Scientist: The target is a UspA domain-containing protein from candidate division MSBL1.

Target sequence: MAEKVKRALIPYFGEKLPKKAHKRALDRLKKGGKLFLLHIVDEAPTRSLRYRTGQMGEESEIVKTFRENLKKAQEKSAEKYADRIKKKAAKQGVSIEPIYVTGNPAEEVLKAIDEHSIELVP

Starting minibinder: MSLDEMLQIYYEAMEQNKDYVRKSGHPKARQVVRALDEIWEERFERMRKDYEENEADEEEEDN

Computed backbone of the complex, before any changes:
Amino acid sequence: MAEKVKRALIPYFGEKLPKKAHKRALDRLKKGGKLFLLHIVDEAPTRSLRYRTGQMGEESEIVKTFRENLKKAQEKSAEKYADRIKKKAAKQGVSIEPIYVTGNPAEEVLKAIDEHSIELVP
Amino acid sequence: MSLDEMLQIYYEAMEQNKDYVRKSGHPKARQVVRALDEIWEERFERMRKDYEENEADEEEEDN
């Protein structure tokens, strides 16, 4: 029987959590515990694509605006998803804290673990 | 750009991220590597599915 924890973190891309990680988190969190949802916008693949299409160098205002609008859309979709999860988690006595970052996934996950004293990455 | 080329870019990013975590010495490195592996695999599956849906839509429009 696995020991229950108070603070768990699930990193994810896009619109939805990994189903298995979500279930494992809810099974492992104590009543009154907190589940951190770390939504990451990973710009490294986009930067590689810009390099290969010859757009490396000074970023034009059009490219900057497109990139910012895409990030905003991803974050808005993730916020709607997090709101739906909050209702289910509350029935189990678990609070949800969504976090929205842009950057390198590995760096952002390790930083969030230390910053929020995470006990479990399920 | 082809699907295979796009997948390769994302696969390389995944492996670099997992290596970074492994070399970090962080107490939770193994959990983080597993989590990163899972979210990237779901990203790969979604990319393949979206590509197949776009091809089907293009065939219908050509008719």

Colleague: Every structure and effect on binding here comes from computation, not experiment.

Scientist: Tell me whether mutating the binder, I to M at position 39 and E to L at 60, affects binding.

Colleague: It seems to: predicted binding improves, making this variant the incumbent. In the second helix, M39 keeps isoleucine's contacts with target P11, Y12 and F13 but leaves P18, which binder E38 picks up. Position 60 stays off the interface. Flexible methionine may fit better, though neither mutation is tested alone.

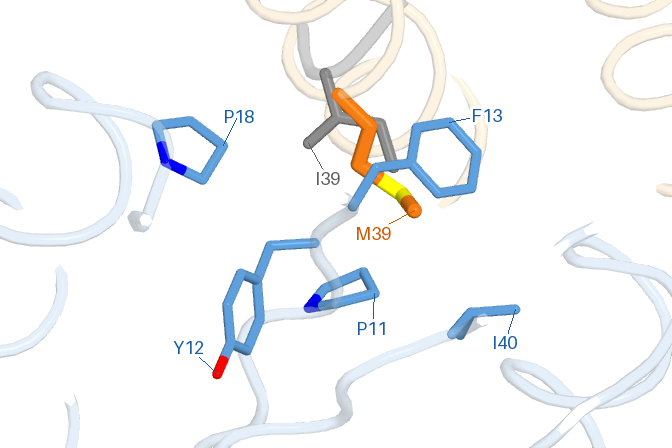
I to M at position 39 near target P11, Y12, F13 and P18, with the old side chain gray, the new orange and target residues blue. In every panel, a dashed line is a polar contact in that particular model; some don't hold up in repeat predictions, and the text doesn't count them.

Scientist: Do M to Y at position 1 and Y to R at 20 leave affinity intact?

Colleague: No, predicted affinity drops. In the first helix, R20 gains a salt bridge to target E107 and a hydrogen bond to N104, but loses tyrosine's contact with L110. Binder Y1 only grazes target L49, where methionine rested. The new polar bonds may not repay the lost packing.

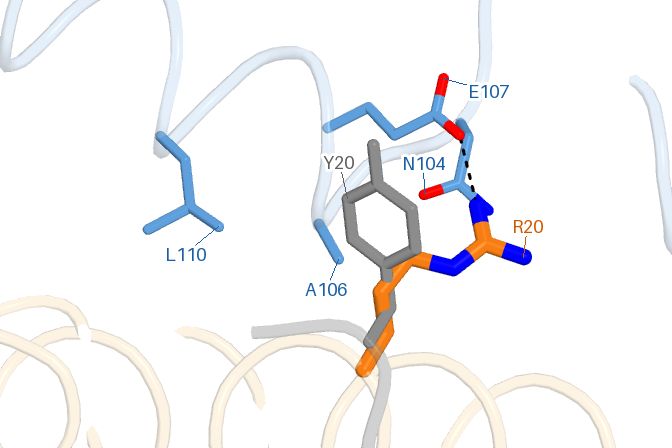
Y to R at position 20, with target N104, A106, E107 and L110.

Scientist: Does binding survive E to V at position 12, R to K at 34, E to K at 42 and R to K at 43?

Colleague: Yes, it is predicted to be intact, and the incumbent stays. V12 gives up a salt bridge to target R52. K43 trades contact with target F13 for a salt bridge to D42, and K42 extends from target P18 to K16 and L17. Gains and losses may cancel.

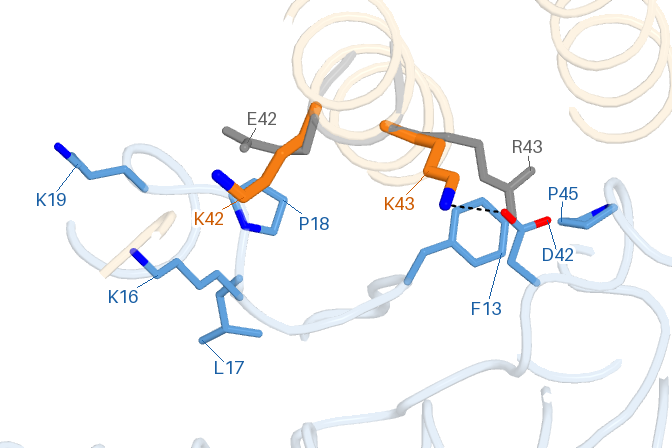
E to K at position 42 and R to K at 43, with target F13, K16, P18 and D42.

Scientist: Is a variant with I to A at position 9, Y to I at 10, E to D at 38 and E to Y at 42 stronger than the incumbent?

Colleague: No, it is predicted to be far weaker. Positions 9 and 10 lose their packing on target P45, L49 and R52, while Y42 moves from P18 to K16. D38 keeps its charge but loses target P18 and the R24 salt bridge, probably because aspartate is too short.

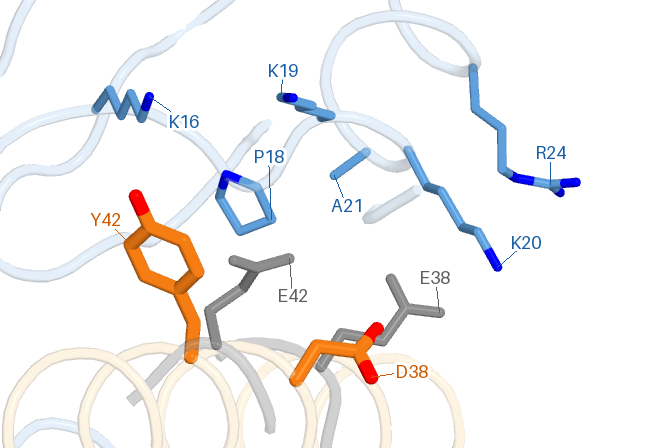
E to D at position 38 and E to Y at 42, with target K16, P18 and R24.

Scientist: Do N to R at position 17, R to N at 34, E to M at 38 and R to Y at 43 weaken or strengthen the grip?

Colleague: They weaken it sharply in the prediction. R17 reaches target D42 but forfeits asparagine's hydrogen bonds to N104 and the A106 backbone. Uncharged M38 cannot pair with target R24, and binder W40 loses target F13. Any of these could contribute.

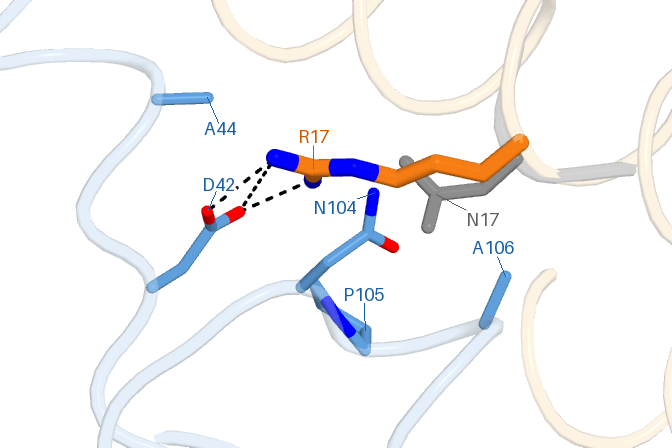
N to R at position 17, with target D42, N104, P105 and A106.

Scientist: Tell me whether Y to N at position 10, K to E at 49, E to T at 59 and E to F at 61 affect binding.

Colleague: They seem to: modelled binding improves, and this becomes the incumbent. N10 loses tyrosine's contact with target P45, and the other three positions make no lasting contact before or after. Binder E42 shifts from target P18 to K16, but the contacts don't explain the gain.

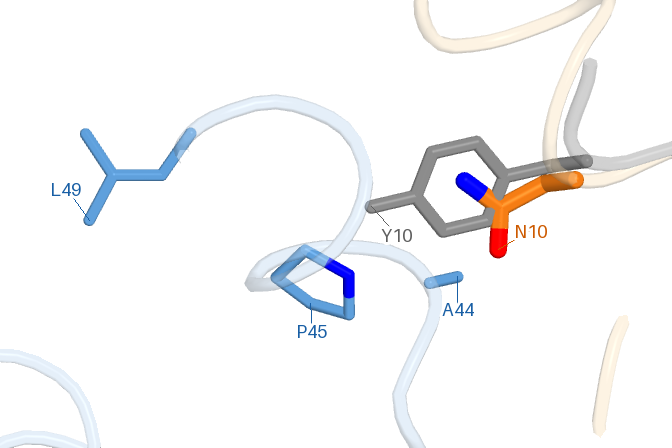
Y to N at position 10, with target A44, P45 and L49.

Scientist: Do S to P at position 24, V to L at 32, A to Y at 35 and M to T at 39 leave affinity intact?

Colleague: No, predicted affinity plunges, and no reliable complex emerges. In the incumbent, V32 and A35 sit against target V109 and P11, so larger side chains may crowd them. Threonine may underfill methionine's site, and proline could disturb the first helix.

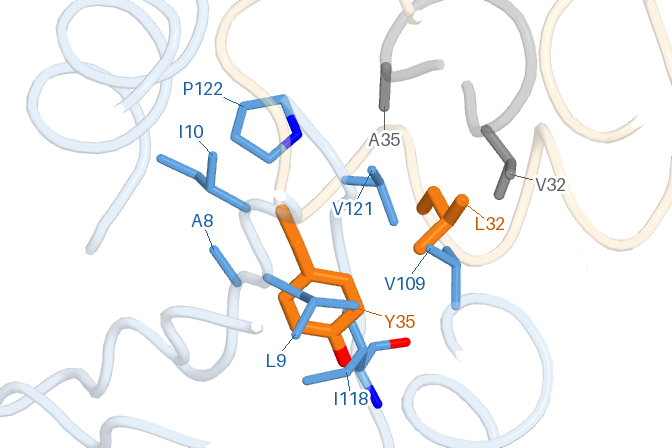
A to Y at position 35 and V to L at 32, overlaid on the incumbent's pose near target V109 and V121.

Scientist: Does binding survive N to D at position 17, H to E at 26, K to E at 28 and E to M at 38?

Colleague: No, it is predicted to weaken. D17 keeps its hydrogen bonds and adds a salt bridge to target R47. However, loop residue E26 loses histidine's hydrogen bond to target D114, E28 leaves E119, and M38 loses the R24 salt bridge. Acidic loop residues plausibly suit this acidic patch poorly.

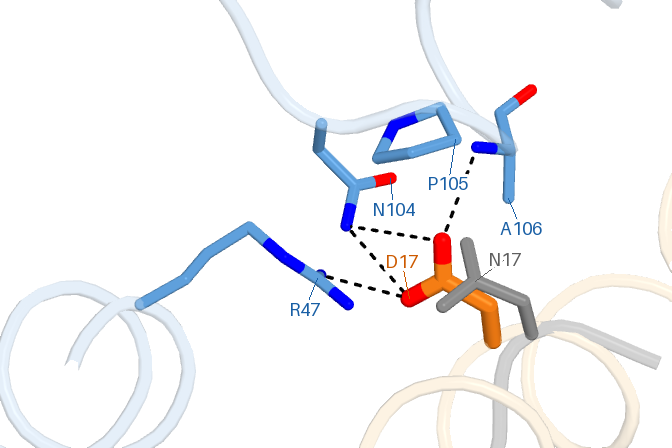
N to D at position 17, with target R47, N104 and A106.

Scientist: Is the variant with V to T at position 32 and R to Q at 34 stronger than the incumbent?

Colleague: No, the predictions are equivalent, so it isn't kept. Threonine, shaped like valine, holds target V109 and adds L110. Q34 removes a positive charge beside target R24 but also most of that contact, perhaps an even trade.

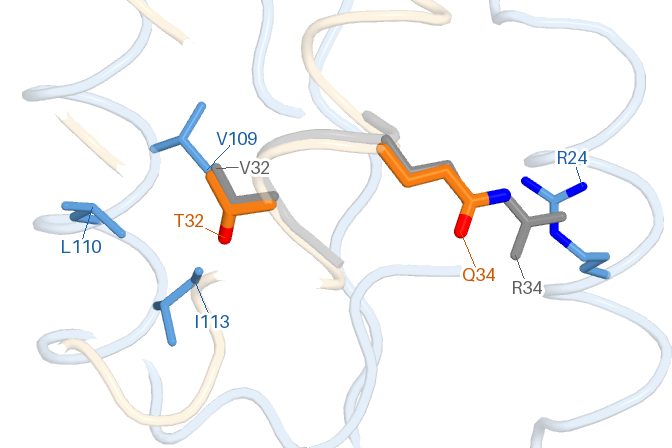
V to T at position 32 and R to Q at 34, with target R24, V109 and L110.

Scientist: Do Q to H at position 31, V to R at 32, E to Q at 42 and R to I at 43 weaken or strengthen the grip?

Colleague: The modelled grip is far weaker, with no dependable binding arrangement. Q31 normally hydrogen-bonds to the target's V121 backbone, and R43 pairs with target D42. Replacing both, while putting a long, charged arginine against target V109, may be too much.

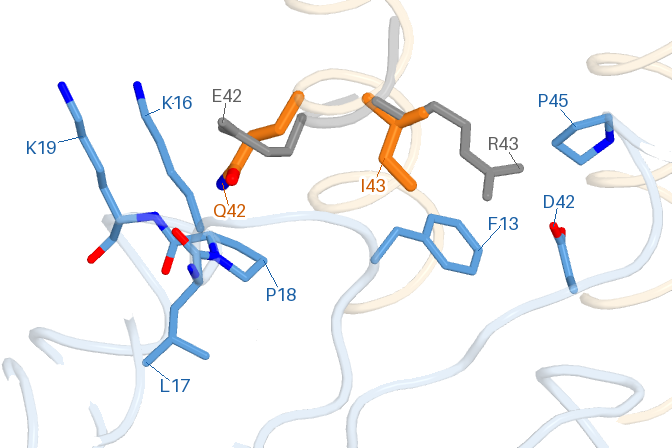
R to I at position 43 and E to Q at 42, overlaid on the incumbent's pose near target F13, K16 and D42.

Scientist: Tell me whether E to V at position 38 and W to V at 40 affect binding.

Colleague: They seem to: predicted binding weakens greatly, and the binder shifts. V38 still touches target P18 but loses the R24 salt bridge. V40 reaches neither target F13 nor P105, which tryptophan's broad ring spans, so the second helix probably loses support at both positions.

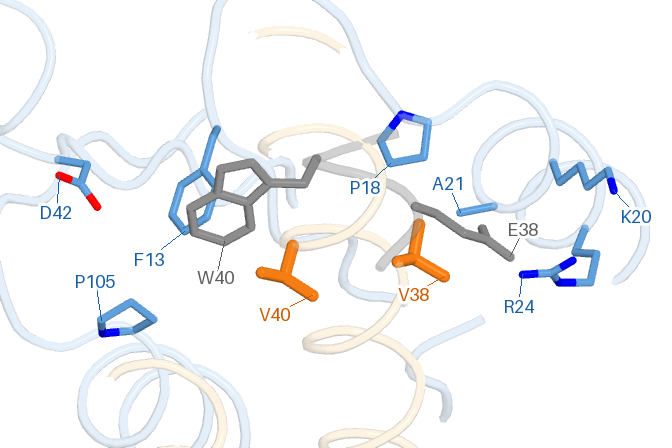
E to V at position 38 and W to V at 40, with target F13, P18, R24 and P105.

Scientist: Do K to Q at position 28, R to Q at 34, M to G at 39 and E to D at 42 leave affinity intact?

Colleague: No, computed affinity drops steeply and the binder moves. Q28 hydrogen-bonds to the target backbone at I118 and E119, but G39 loses methionine's packing on P11, Y12 and F13. Q34 and D42 make only faint contact. Glycine is my suspect, since it empties a hydrophobic site and destabilizes helices.

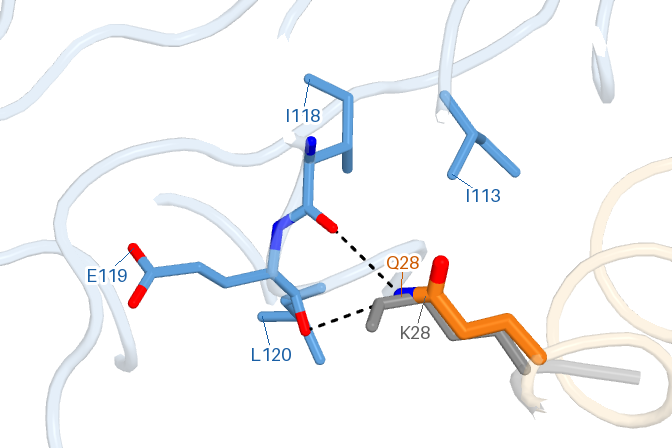
K to Q at position 28, with target I113, I118 and E119.

Scientist: Does binding survive Y to H at position 20, V to N at 21, E to I at 38 and E to M at 42?

Colleague: No, it is predicted to be far weaker, with no trustworthy placement. The incumbent's Y20 and V21 cover target A106, and polar replacements probably suit that surface less well. I38 also removes the charge that pairs with target R24.

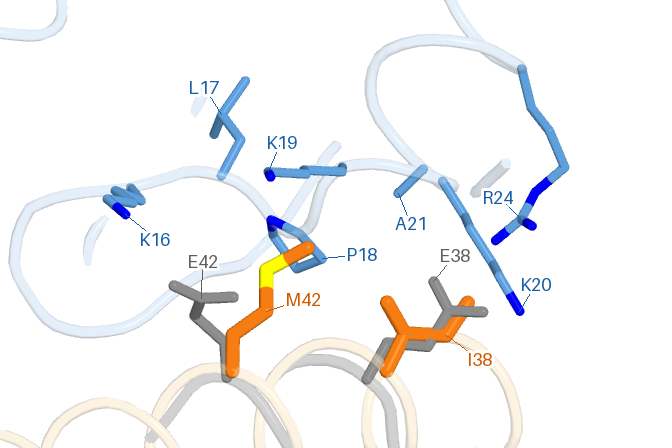
E to M at position 42 and E to I at 38, overlaid on the incumbent's pose near target K16, P18 and R24.

Scientist: Is a variant with Q to A at position 16, S to K at 24, R to I at 48 and D to A at 50 stronger?

Colleague: No, it is predicted to match the incumbent, which stays. K24 rests on target L110, which serine only brushes, to no evident benefit. The other three lie off the interface.

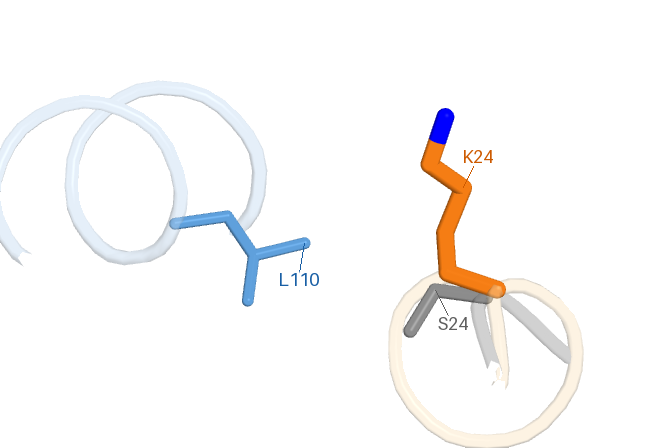
S to K at position 24, with target L110.

Scientist: Do K to L at position 28 and D to K at 57 weaken or strengthen the grip?

Colleague: Neither, the predicted grip is essentially unchanged, and the incumbent remains. L28 swaps target E119 for hydrophobic I113, and position 57 makes no contact. The loop apparently doesn't need that positive charge.

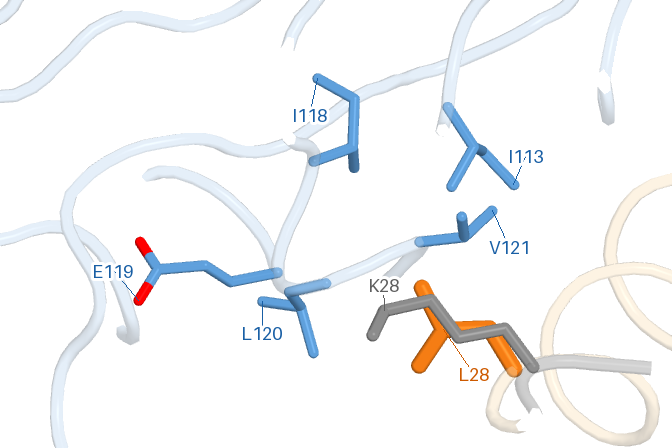
K to L at position 28, with target I113 and E119.

Scientist: Tell me whether K to E at position 28, A to I at 35, E to F at 38 and W to Y at 40 affect binding.

Colleague: They seem to: predicted binding weakens. I35 adds contact with target V121, but E28 leaves E119 and F38 loses the R24 salt bridge. Y40 keeps target F13 and hydrogen-bonds to D42, yet misses P105. The losses apparently outweigh the gains.

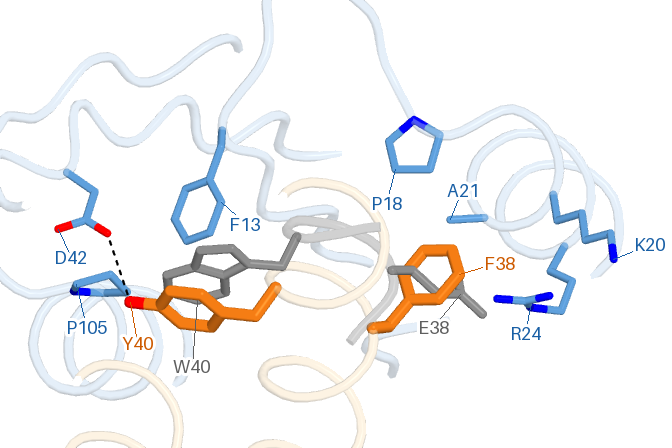
W to Y at position 40 and E to F at 38, with target F13, R24, D42 and P105.

Scientist: Do M to K at position 1 and E to L at 42 leave affinity intact?

Colleague: Yes, modelled affinity is intact, with no change of incumbent. K1 lets go of target S48, while L42 keeps K16 and adds P18. Binder R43 gains a salt bridge to target E15. Both mutated positions look tolerant.

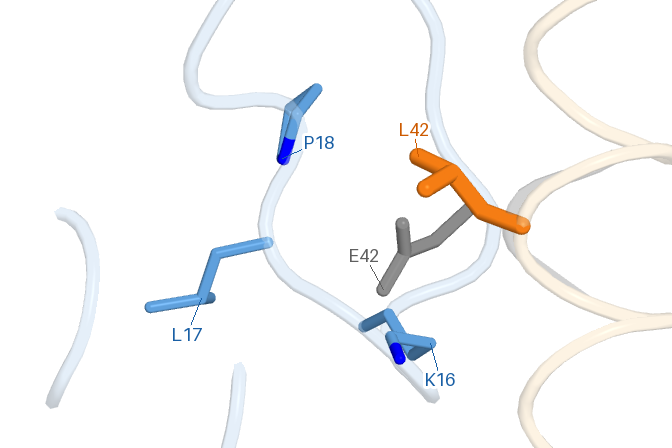
E to L at position 42, with target K16, L17 and P18.

Scientist: Does binding survive I to D at position 9 and Y to L at 20?

Colleague: Yes, it is predicted to be intact, and the incumbent stands. By now I9 only skims the target, so probably little is at stake there. L20 keeps target A106 but loses E107 and L110, suggesting those contacts are dispensable with leucine here.

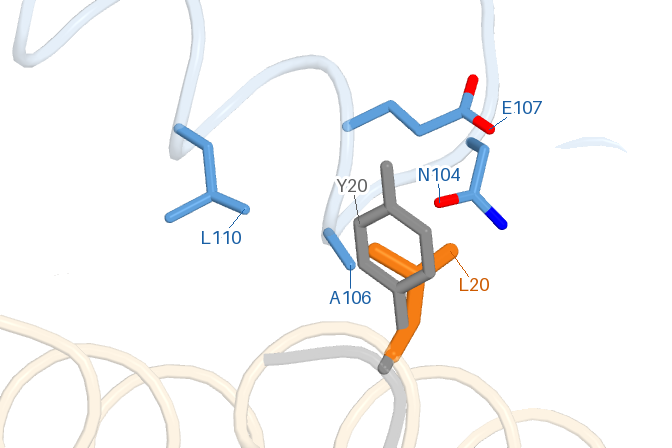
Y to L at position 20, with target A106, E107 and L110.

Scientist: Is the variant with I to Y at position 9 and Y to F at 20 stronger than the incumbent?

Colleague: No, it is equivalent in the prediction. Y9 settles against target A44, and F20 keeps tyrosine's contacts with A106, E107 and L110, so the hydroxyl seems unnecessary.

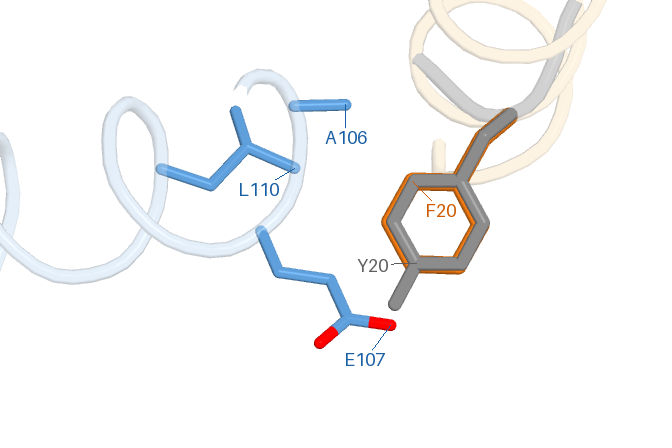
Y to F at position 20, with target A106, E107 and L110.

Scientist: Which design is best overall?

Colleague: The incumbent, with N10, M39, E49, T59, L60 and F61. Its modelled interface is confident, and it is predicted to bind far better than the starting design.

Final sequence: MSLDEMLQINYEAMEQNKDYVRKSGHPKARQVVRALDEMWEERFERMREDYEENEADETLFDN

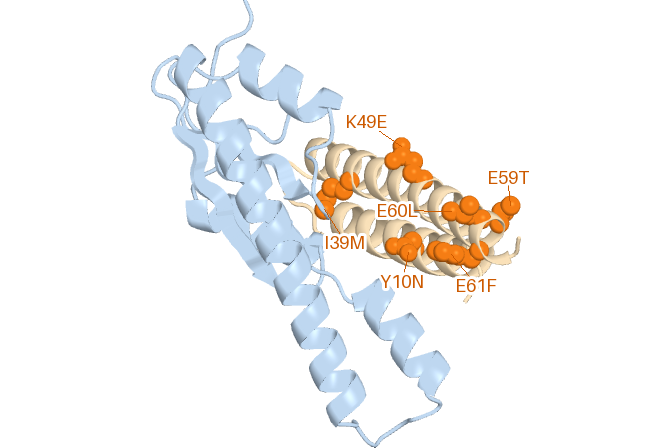
The final complex, with the target pale blue, the binder pale orange and side chains that differ from the start as orange spheres.

Scientist: What does this target want from a binder?

Colleague: The predictions favor a hydrophobic core: M39 against target P11, Y12 and F13, W40 spanning F13 and P105, and V21 with tyrosine, phenylalanine or leucine at 20 over A106. They also favor compact side chains at 32 and 35, facing target V109 and P11.

Around that core, they favor keeping binder N17, H26 and Q31 for hydrogen bonds to target N104, D114 and V121, glutamate at 38 for target R24, and a positive charge at 43 for target D42. Binder positions 1, 9, 34 and 42 look more forgiving.

Avoid shrinking 39 or 40, enlarging 32 or 35, acidifying the loop at 26 and 28, or replacing E38, which accompanies weaker predicted binding every time. Because the mutations come in groups, each of these preferences is an inference.